# Nanobody variants against an OmpR/PhoB-type domain

The target is the OmpR/PhoB-type domain-containing protein from *Phytobacter massiliensis*.

Target sequence: MKLYGYFILPYTQFELSHRQLVNIERSMATRRTVRTVMADVYFRVLLYIVQNADKDIIRDDEIVATVWGPNAPEKIFRELNSIVDDLRIMLAPIGVDNYPLITRVGNEGYKIKSDMIEPLYSQSPACAA

Starting nanobody sequence: EVQLVESGGGLVQPGGSLRLSCAASGSIISIDIMAWYRQAPGKGRELVAGINSNDSPTYADSVKGRFTISRDNAKNTLYLQMNSLRPEDTAVYYCAFKIRPPGSPENPRYWGQGTLVTVSS

Computed backbone of the complex, before any changes:
């Protein structure tokens, strides 16, 4: 089994190999893939946050060190805040007034609601096309 | 190149309304996110409202029910209708778009120069 991505309630599929967000609800309705391809830094930030969803606090310095390296300049912390703002906007579902998927925790880091995230595994049956 | 121009700021009394506009110009393949930020004197820049490619809005708690974000895709223009304005809404308001220009694999963020909103008696 191979981790393919994550399903993020209510209808977003975060795909690892294609580095994209797919709106499953609209893709089914329109019968074509409704997607947003992610820039590398956005992909890596979201992946780290999702992979650490069980933590009470996903620390700023951990995200920065993983994505930008251990010697990242102070200004990168402001860039991280902007990236997380963009991620919240990207992930916002239609018709949901309060969507607290990713929230700021003091001045230390972020928290993501792990009960809104499910890992997706692919299996390739030998005879399937 | 890609440029963002805000307009619509000004001086207004508490309880009043303003409508901000932000128009994008230049060579644009796609626009991913459109957002309004604000920065009050001596404070950090904060997200006010954003809208994604599915037209789903996001609002800061402090502006919910008072501000409405919308866009006109044919004109690459973003709007912010600000109602029931309060003195604490006084700030420079910036638009920010994530735009993919031709030949780019990424959607860099572009910022406007800002428009001042002052809410004062």
């Amino acid at each position: 089994m191979k981790l393919y991505g994550y399903f993020i309630l209510p209808y977003t599929q975060f795909e690892l190999s294609h580095r994209q967000l797919v709106n499953i609800e609209r893709s089914m309705a329109t019968r074509r893939t409704v997607r947003t391809v992610m820039a590398d830094v956005y992909f890596r930030v979201l992946l780290y946050i999702v992979q650490n969803a069980d933590k009470d606090i996903i620390r700023d310095d951990e995200i920065v060190a993983t994505v930008w390296g251990p010697n990242a300049p102070e200004k990168i912390f402001r860039e991280l805040n902007s990236i997380v703002d963009d991620l919240r906007i990207m992930l916002a579902p239609i018709g949901v007034d309060n969507y607290p998927l990713i929230t700021r925790v003091g001045n230390e880091g972020y928290k993501i609601k792990s009960d809104m995230i499910e890992p997706l595994y692919s299996q390739s049956p030998a005879c399937a096309a | 190149e890609v440029q963002l121009v805000e307009s619509g700021g000004g001086l207004v009394q508490p309880g009043g309304s303003l409508r901000l506009s932000c128009a994008a110009s230049g060579s644009i393949i796609s626009i991913d996110i459109m957002a309004w930020y604000r920065q009050a004197p001596g404070k950090g820049r904060e997200l006010v409202a954003g809208i994604n490619s599915n037209d789903s809005p996001t609002y800061a708690d402090s502006v919910k029910g008072r501000f409405t974000i919308s866009r006109d895709n044919a004109k690459n223009t973003l709007y912010l209708q600000m109602n029931s304005l309060r003195p604490e809404d006084t700030a420079v308001y910036y638009c920010a778009f994530k735009i993919r220009p031709p030949g780019s694999p990424e959607n860099p963020r572009y910022w406007g120069q800002g428009t001042l909103v002052t809410v004062s008696s």

Every structure and every binding outcome described here was computed, and none was measured in the laboratory. Residues are numbered sequentially along each chain.

## 1. N52F

The first variant carried a single mutation in CDR2, N52F. It was predicted to destabilize the complex strongly, so the parent sequence stayed as it was.

In the parent, the side chain of binder N52 hydrogen-bonded to the backbone of target I89 and A92 and lay against I89. These residues sit at the end of a target helix and in the loop that follows it. In the model of the variant, F52 rested on target T36, I89 and M90 but made no hydrogen bond. Nearby, binder S56 also lost its hydrogen bond to the A92 backbone and its packing on A92. The likely reason is polarity: phenylalanine offers greasy surface but cannot hydrogen-bond to exposed backbone as asparagine does.

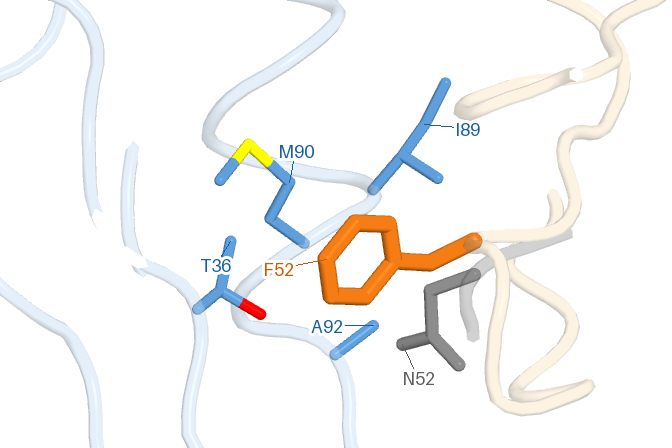
Close-up of N52F, with the old side chain in gray, the new one in orange and target residues T36, I89, M90 and A92 in blue. Throughout, dashed lines are the polar contacts of just the one model drawn; only those that persist from model to model count as bonds in the text.

## 2. N52L

The same position was changed again, this time to leucine: N52L. Computed binding went down sharply, and the parent sequence was kept.

Leucine is closer in size to asparagine than phenylalanine is, so this variant tested a smaller nonpolar side chain at the same spot. Both backbone hydrogen bonds, to target I89 and A92, were gone from the model. The packing on I89 shrank to light contact with I89 and M90. Since a large and a mid-sized nonpolar residue were both strongly disfavored, the missing polar group probably matters more than the size of the replacement.

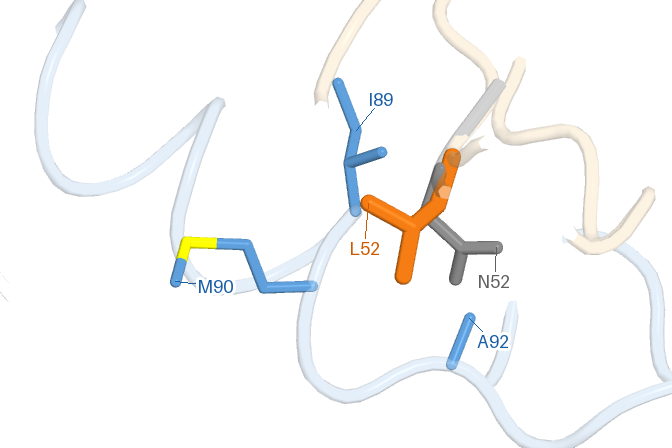
Close-up of N52L, with target residues I89, M90 and A92.

## 3. I33V, S56G and T58I

This variant combined three mutations: I33V in CDR1, and S56G and T58I in CDR2. Together they were favored by the calculation, by a plain margin, and all three were carried into a new parent sequence.

Binder I33 had packed on target D86, I89 and M90, and the shorter V33 kept all of those contacts. S56 had hydrogen-bonded through its side chain to the backbone of A92 and I94 and had packed on A92 and P93. G56, having no side chain, kept only light contact with that loop. At position 58, threonine had made slight contact with R88, I89 and A92, whereas isoleucine packed firmly on R88 and I89. Binder N52 also gained a hydrogen bond to the M90 backbone.

The added nonpolar surface of I58 may have outweighed what was lost at position 56, but the three changes came together and the result cannot be divided among them.

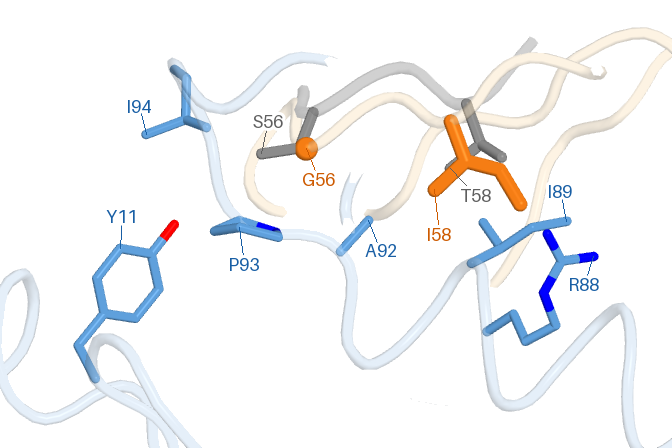
Close-up of S56G and T58I, with target residues Y11, R88, I89, A92, P93 and I94.

## 4. V33L

From the new parent sequence, the CDR1 valine was replaced by leucine: V33L. The mutation was predicted to be severely damaging, and valine was retained.

V33 sat against target D86, I89 and M90. L33 still touched D86 and I89 but no longer packed on M90, and binder N54, in CDR2, lost its hydrogen bond to target R26. Bulk alone is a poor explanation, because isoleucine, the same size as leucine, had occupied this position in the starting sequence with all three contacts intact. Shape is a better candidate: valine and isoleucine branch right next to the backbone, while leucine branches one carbon further out.

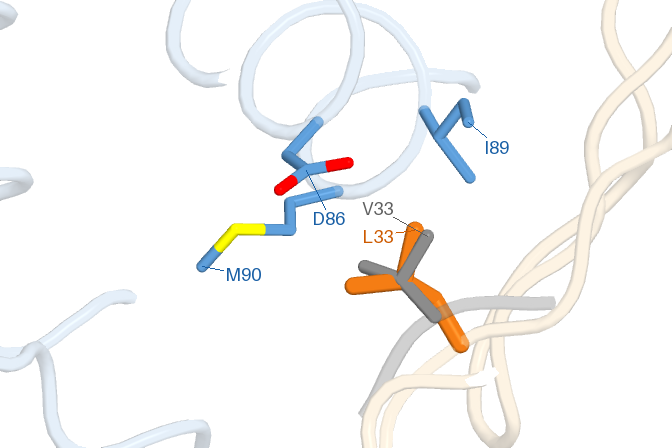
Close-up of V33L, with target residues D86, I89 and M90.

## 5. P57T

Next came a single mutation in CDR2, P57T. Computed binding went up by a plain margin, and T57 joined the parent sequence.

The contacts do not explain this. P57 had lightly touched target A92, P93 and I94, and T57 touched only A92 and P93, just as lightly. The hydrogen bond between binder N54 and target R26 also disappeared from the model. That bond had been lost in V33L as well, so its absence need not accompany a worse prediction. The benefit may come from something other than direct contact, but the model does not show what.

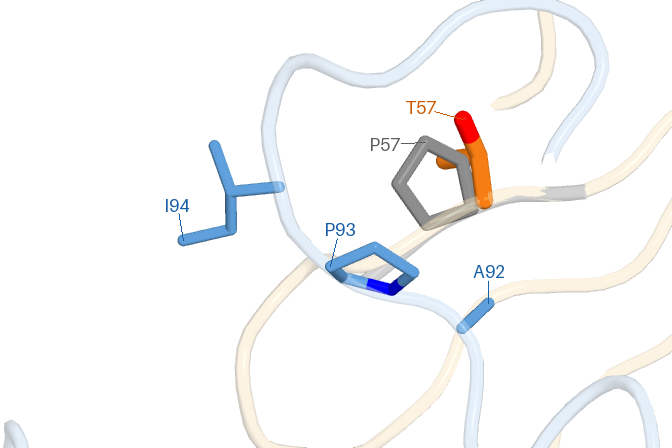
Close-up of P57T, with target residues A92, P93 and I94.

## 6. D32Y, V33W and N52I

Three mutations were made at once: D32Y and V33W in CDR1, and N52I in CDR2. The combination was strongly disfavored by the calculation and was dropped.

In the parent sequence, D32 packed on target T36, V33 packed on I89 and M90, and N52 hydrogen-bonded to the backbone of I89, M90 and A92. The variant gave no reliable pose, so its own contacts cannot be described. Two changes are plausible contributors: tryptophan is far larger than the valine it replaced, and isoleucine cannot make the hydrogen bonds of N52. How much each contributed, or whether D32Y mattered, remains open.

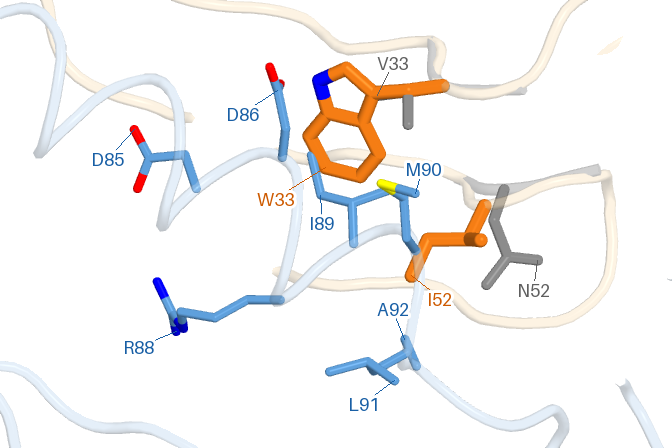
Close-up of N52I and V33W, with the variant laid onto the earlier design's pose and target residues D85, D86, R88, I89, M90, L91 and A92.

## 7. S53H, E106D and R109G

This variant joined S53H in CDR2 to E106D and R109G in CDR3. It was predicted to destabilize the complex strongly, and the parent sequence did not change.

Binder R109 had formed a salt bridge with target D86 and a hydrogen bond with Y42, both on target helices. G109 has no side chain to do either. S53 had made only slight contact with T36, and E106 had no lasting contact with the target. The whole pose moved, and the packing of I58 on I89 and of K98 on Y42 was lost too. Loss of the positive charge at 109 is a likely factor, though the other two mutations cannot be cleared.

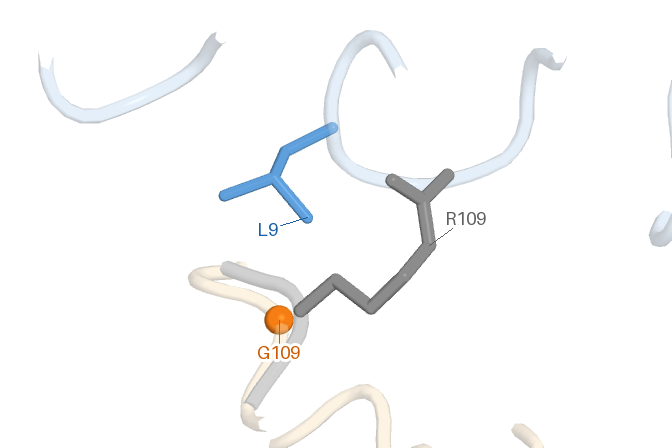
Close-up of R109G, with the old binder laid onto the new pose and target residue L9.

## 8. N52L, I58F and E106F

Two CDR2 mutations, N52L and I58F, were paired with E106F in CDR3. Computed binding fell steeply, and none of the three was kept.

The parent's N52 bonded to the backbone of target I89, M90 and A92, and its I58 packed on R88 and I89. E106 made no stable contact. No trustworthy pose came out for the variant. N52L had already been strongly disfavored by itself in the starting sequence, so the loss of asparagine's polar group probably contributed here. The effects of the two phenylalanines cannot be separated from it.

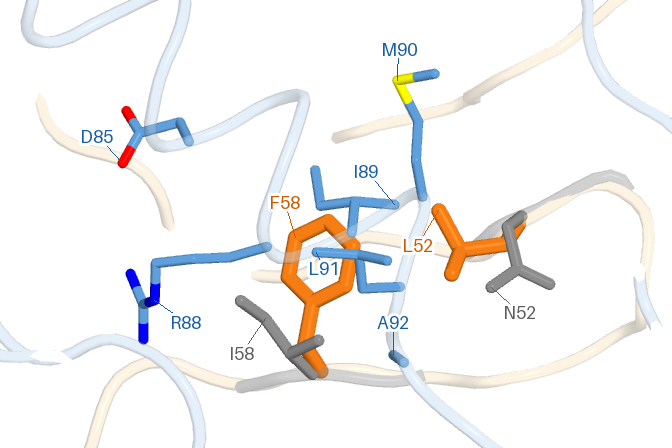
Close-up of N52L and I58F, with the variant laid onto the earlier design's pose and target residues D85, R88, I89, M90, L91 and A92.

## 9. G50D

A single glycine at the start of CDR2 was changed to aspartate: G50D. The change was predicted to be severely damaging, and the glycine stayed.

G50 lightly touched target I89. With the mutation, the modelling no longer yielded a dependable pose, so there are no new contacts to compare. Aspartate puts a charged side chain where there had been none, beside a nonpolar target residue, and either its bulk or its charge could be the problem.

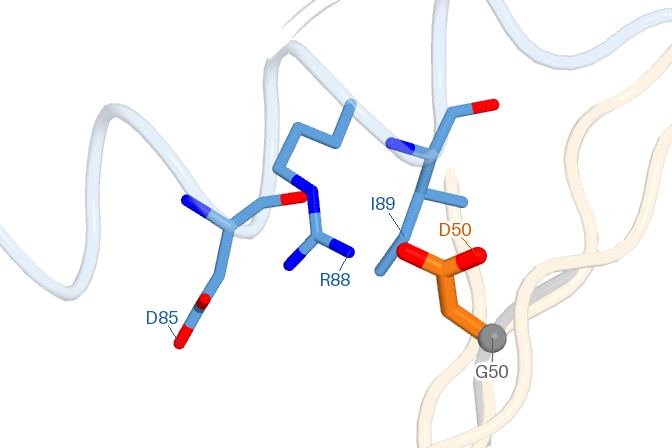
Close-up of G50D, with the variant laid onto the earlier design's pose and target residues D85, R88 and I89.

## 10. S53V

The CDR2 serine at position 53 was replaced by valine: S53V. The mutation was predicted to be tolerated, with computed binding essentially unchanged, and the parent sequence kept its serine.

Both residues made the same slight contact with target T36. A position that lies so loosely against the target would be expected to have little influence, whether its side chain is polar or nonpolar.

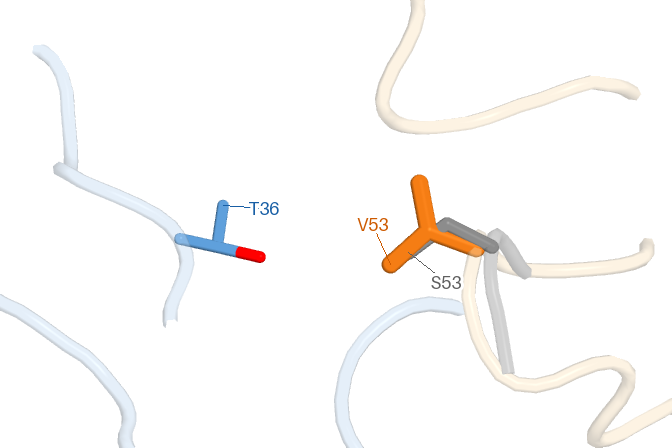
Close-up of S53V, with target residue T36.

## 11. D32K, G50S and N54Q

This variant changed CDR1 with D32K and CDR2 with G50S and N54Q. The set was strongly disfavored by the calculation, and the parent sequence was retained.

D32 had packed on target T36, G50 had touched I89, and N54 had lain loosely near N23, R26, V34 and I94. The variant could not be placed reliably on the target. D32K reverses a charge, G50S adds a side chain where there was none, and N54Q lengthens one. Any of these could disturb a close fit, and the result does not say which did.

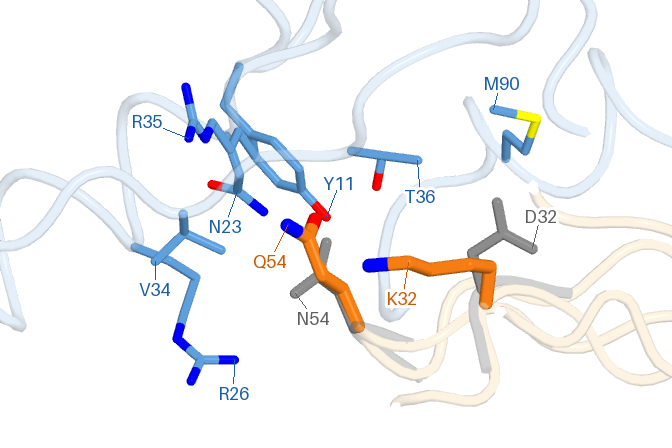
Close-up of N54Q and D32K, with the variant laid onto the earlier design's pose and target residues Y11, N23, R26, V34, R35, T36 and M90.

## 12. D55L, I58Y and R109Y

Here D55L and I58Y in CDR2 were combined with R109Y in CDR3. The combination was predicted to destabilize the complex strongly and was set aside.

Several contacts actually improved. L55 packed on target I94, which D55 had only grazed. Y58 kept the packing on R88 and I89 and added a hydrogen bond to R88. Elsewhere, binder Y37 bonded to D86, and N54 regained its hydrogen bond to R26.

Against that, Y109 made a hydrogen bond to D86 in place of R109's salt bridge, and the bond to Y42 was lost. V33 no longer packed on M90, nor K98 on Y42 and D86. An uncharged tyrosine probably compensates poorly for arginine beside an acidic residue, but the three mutations were not tested apart.

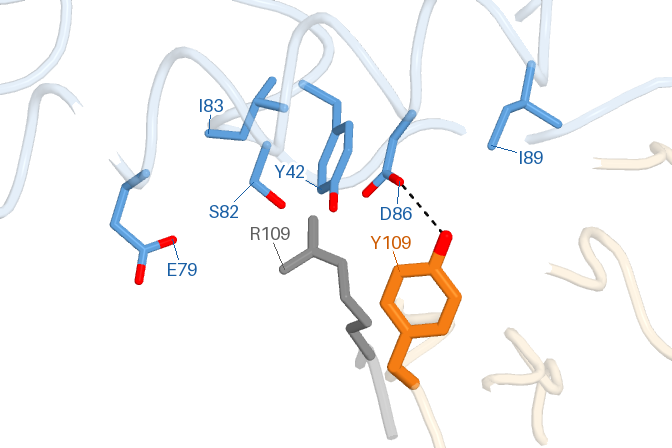
Close-up of R109Y, with target residues Y42, E79, S82, I83, D86 and I89.

## 13. I58S

Position 58 was then changed alone, from isoleucine to serine: I58S. Computed binding went down by a plain margin, and isoleucine remained in the parent sequence.

I58 had packed on target R88 and I89. S58 only grazed I89 and A92, while binder N54 picked up some packing on N23. Serine is small and polar, so it probably leaves the nonpolar surface of I89 poorly covered.

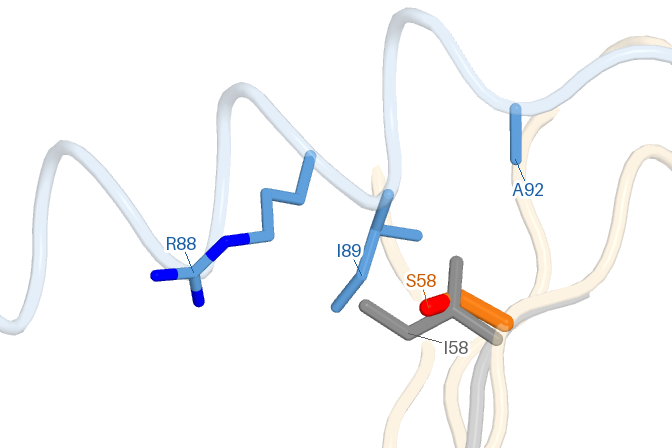
Close-up of I58S, with target residues R88, I89 and A92.

## 14. G50R, T57Y and R109P

This variant brought together G50R and T57Y in CDR2 and R109P in CDR3. It was predicted to be severely damaging, and the parent sequence went forward unaltered.

G50 and T57 had both made light contacts, the first with target I89 and the second with A92 and P93. R109 held the salt bridge to D86 and the hydrogen bond to Y42. The model offered no pose worth interpreting. Proline cannot supply arginine's positive charge, and G50R introduces a long side chain in place of none. Both are reasonable suspects, and T57Y cannot be excluded.

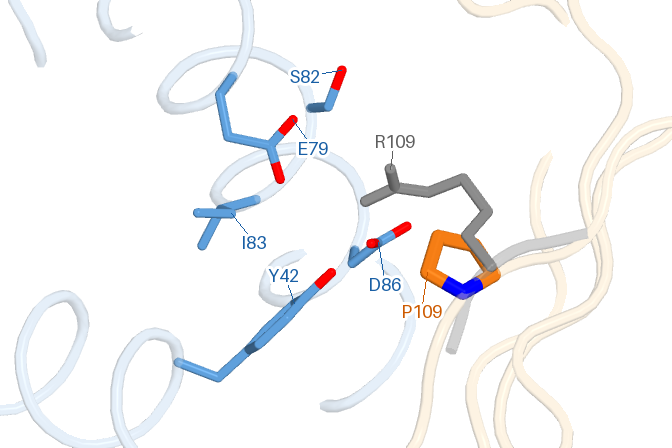
Close-up of R109P, with the variant laid onto the earlier design's pose and target residues Y42, E79, S82, I83 and D86.

## 15. E106V

In CDR3, glutamate 106 was replaced by valine: E106V. The calculation saw no real difference, and the parent sequence kept its glutamate.

E106 had no persistent contact with the target in this parent, whereas V106 packed on target A39, a loop residue. At the same time, binder N52 lost its hydrogen bond to the M90 backbone. The small nonpolar contact gained and the polar one lost may roughly have cancelled out.

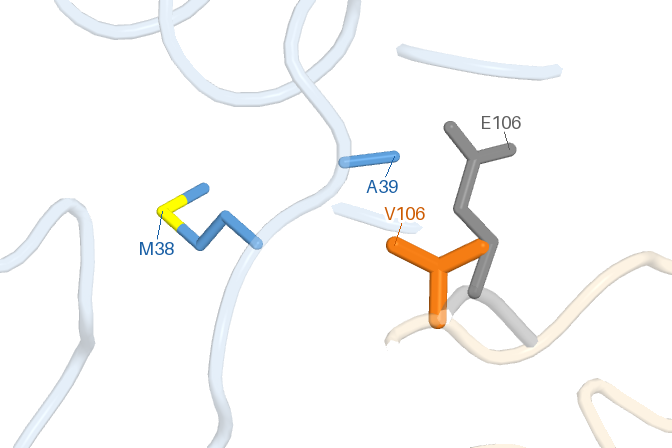
Close-up of E106V, with target residues M38 and A39.

## 16. N52I and R109G

Two mutations were paired, N52I in CDR2 and R109G in CDR3. The pair was strongly disfavored by the calculation, and both original residues were kept.

N52 had bonded to the backbone of target I89, M90 and A92, and R109 to Y42 and D86. The variant had no pose clear enough to read. Isoleucine lacks the polar group of asparagine and glycine lacks the charge of arginine, so the interface probably lost polar anchors in both loops. The share of each loss is unknown.

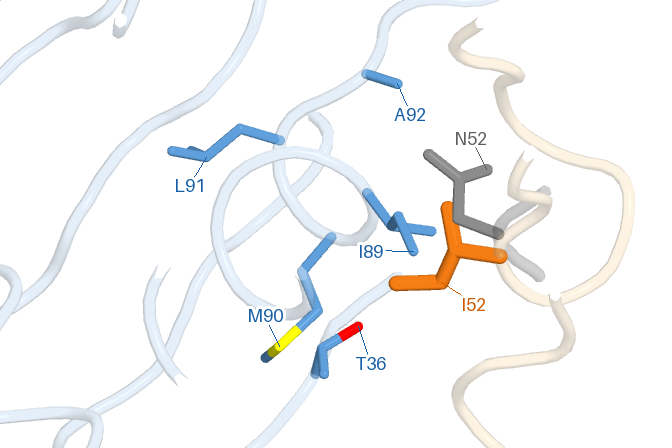
Close-up of N52I, with target residues T36, I89, M90, L91 and A92.

## 17. K98L and P108E

Two CDR3 positions changed together, K98L and P108E. The pair was predicted to stabilize the complex by a plain margin, and both mutations entered the parent sequence.

K98 had packed on target Y42 and D86. L98 kept the contact with the aromatic Y42 but not the one with D86. Position 108 had no stable contact with the target before or after. The listed contacts therefore do not account for the gain, and it cannot be assigned to either mutation.

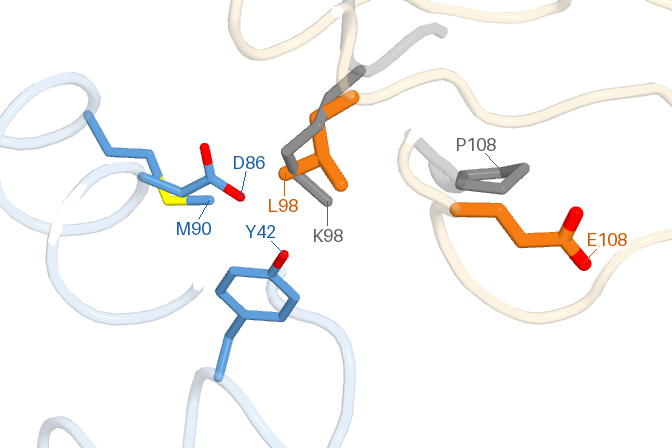
Close-up of K98L and P108E, with target residues Y42, D86 and M90.

## 18. E106D and R109Y

This variant paired E106D with R109Y, both in CDR3. Computed binding dropped sharply, and the parent sequence was left unchanged.

In this parent, E106 packed on target A39 and its side chain hydrogen-bonded to the D40 backbone. R109 formed salt bridges with E79 and D86, hydrogen-bonded to Y42 and to the S82 backbone, and packed on S82. No usable pose was obtained for the variant. Tyrosine carries no positive charge to pair with two acidic residues, which probably hurt, though the shorter D106 may have contributed.

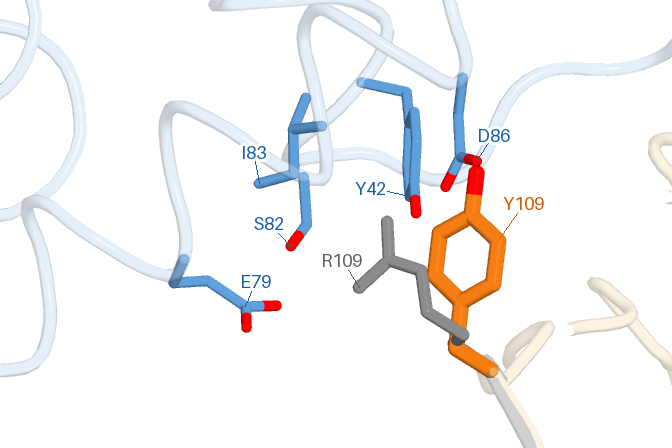
Close-up of R109Y, with the variant laid onto the earlier design's pose and target residues Y42, E79, S82, I83 and D86.

## Final sequence

The best design overall was the parent sequence as it stood after K98L and P108E. It differs from the start by I33V, S56G, P57T, T58I, K98L and P108E, and its predicted binding is far better than that of the starting nanobody.

Final nanobody sequence: EVQLVESGGGLVQPGGSLRLSCAASGSIISIDVMAWYRQAPGKGRELVAGINSNDGTIYADSVKGRFTISRDNAKNTLYLQMNSLRPEDTAVYYCAFLIRPPGSPENERYWGQGTLVTVSS

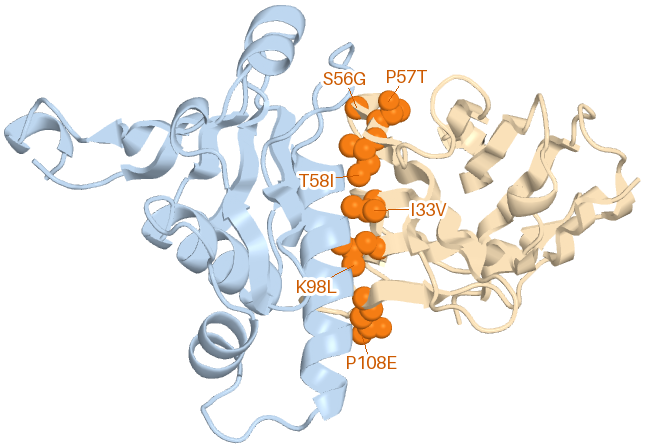
The whole final complex, with the target in pale blue, the binder in pale orange and the side chains that differ from the start as orange spheres.

## What this target wants from a binder

The predictions favor a binder that covers the end of the target helix around I89 and M90 while holding the acidic helix positions E79 and D86.

At binder position 52, they favor asparagine, whose side chain bonds to the backbone of I89, M90 and A92. Phenylalanine and leucine were each strongly disfavored alone, and isoleucine appeared only in combinations that failed in the calculation. Nonpolar residues are best avoided there.

Position 33 calls for a compact nonpolar residue branched next to the backbone. Valine and isoleucine both kept the contacts with D86, I89 and M90, while leucine alone was severely disfavored. At position 58, isoleucine covering R88 and I89 was preferred to serine. Phenylalanine and tyrosine remain unresolved there, as they were tried only alongside other changes.

Position 109 appears to need arginine, to pair with the acidic residues and bond to Y42. Glycine, tyrosine and proline all came out far worse, but always with other mutations, so this lesson is strong in pattern and unproven in isolation. Position 50 favors glycine: aspartate alone was severely disfavored, and serine and arginine fared no better in combinations.

Some positions are more forgiving. Valine was tolerated at 53 and, before the last CDR3 changes, at 106. Threonine at 57 was favored for reasons the contacts do not reveal. Glycine at 56, leucine at 98 and glutamate at 108 belong to favorable combinations, so their separate values remain unknown.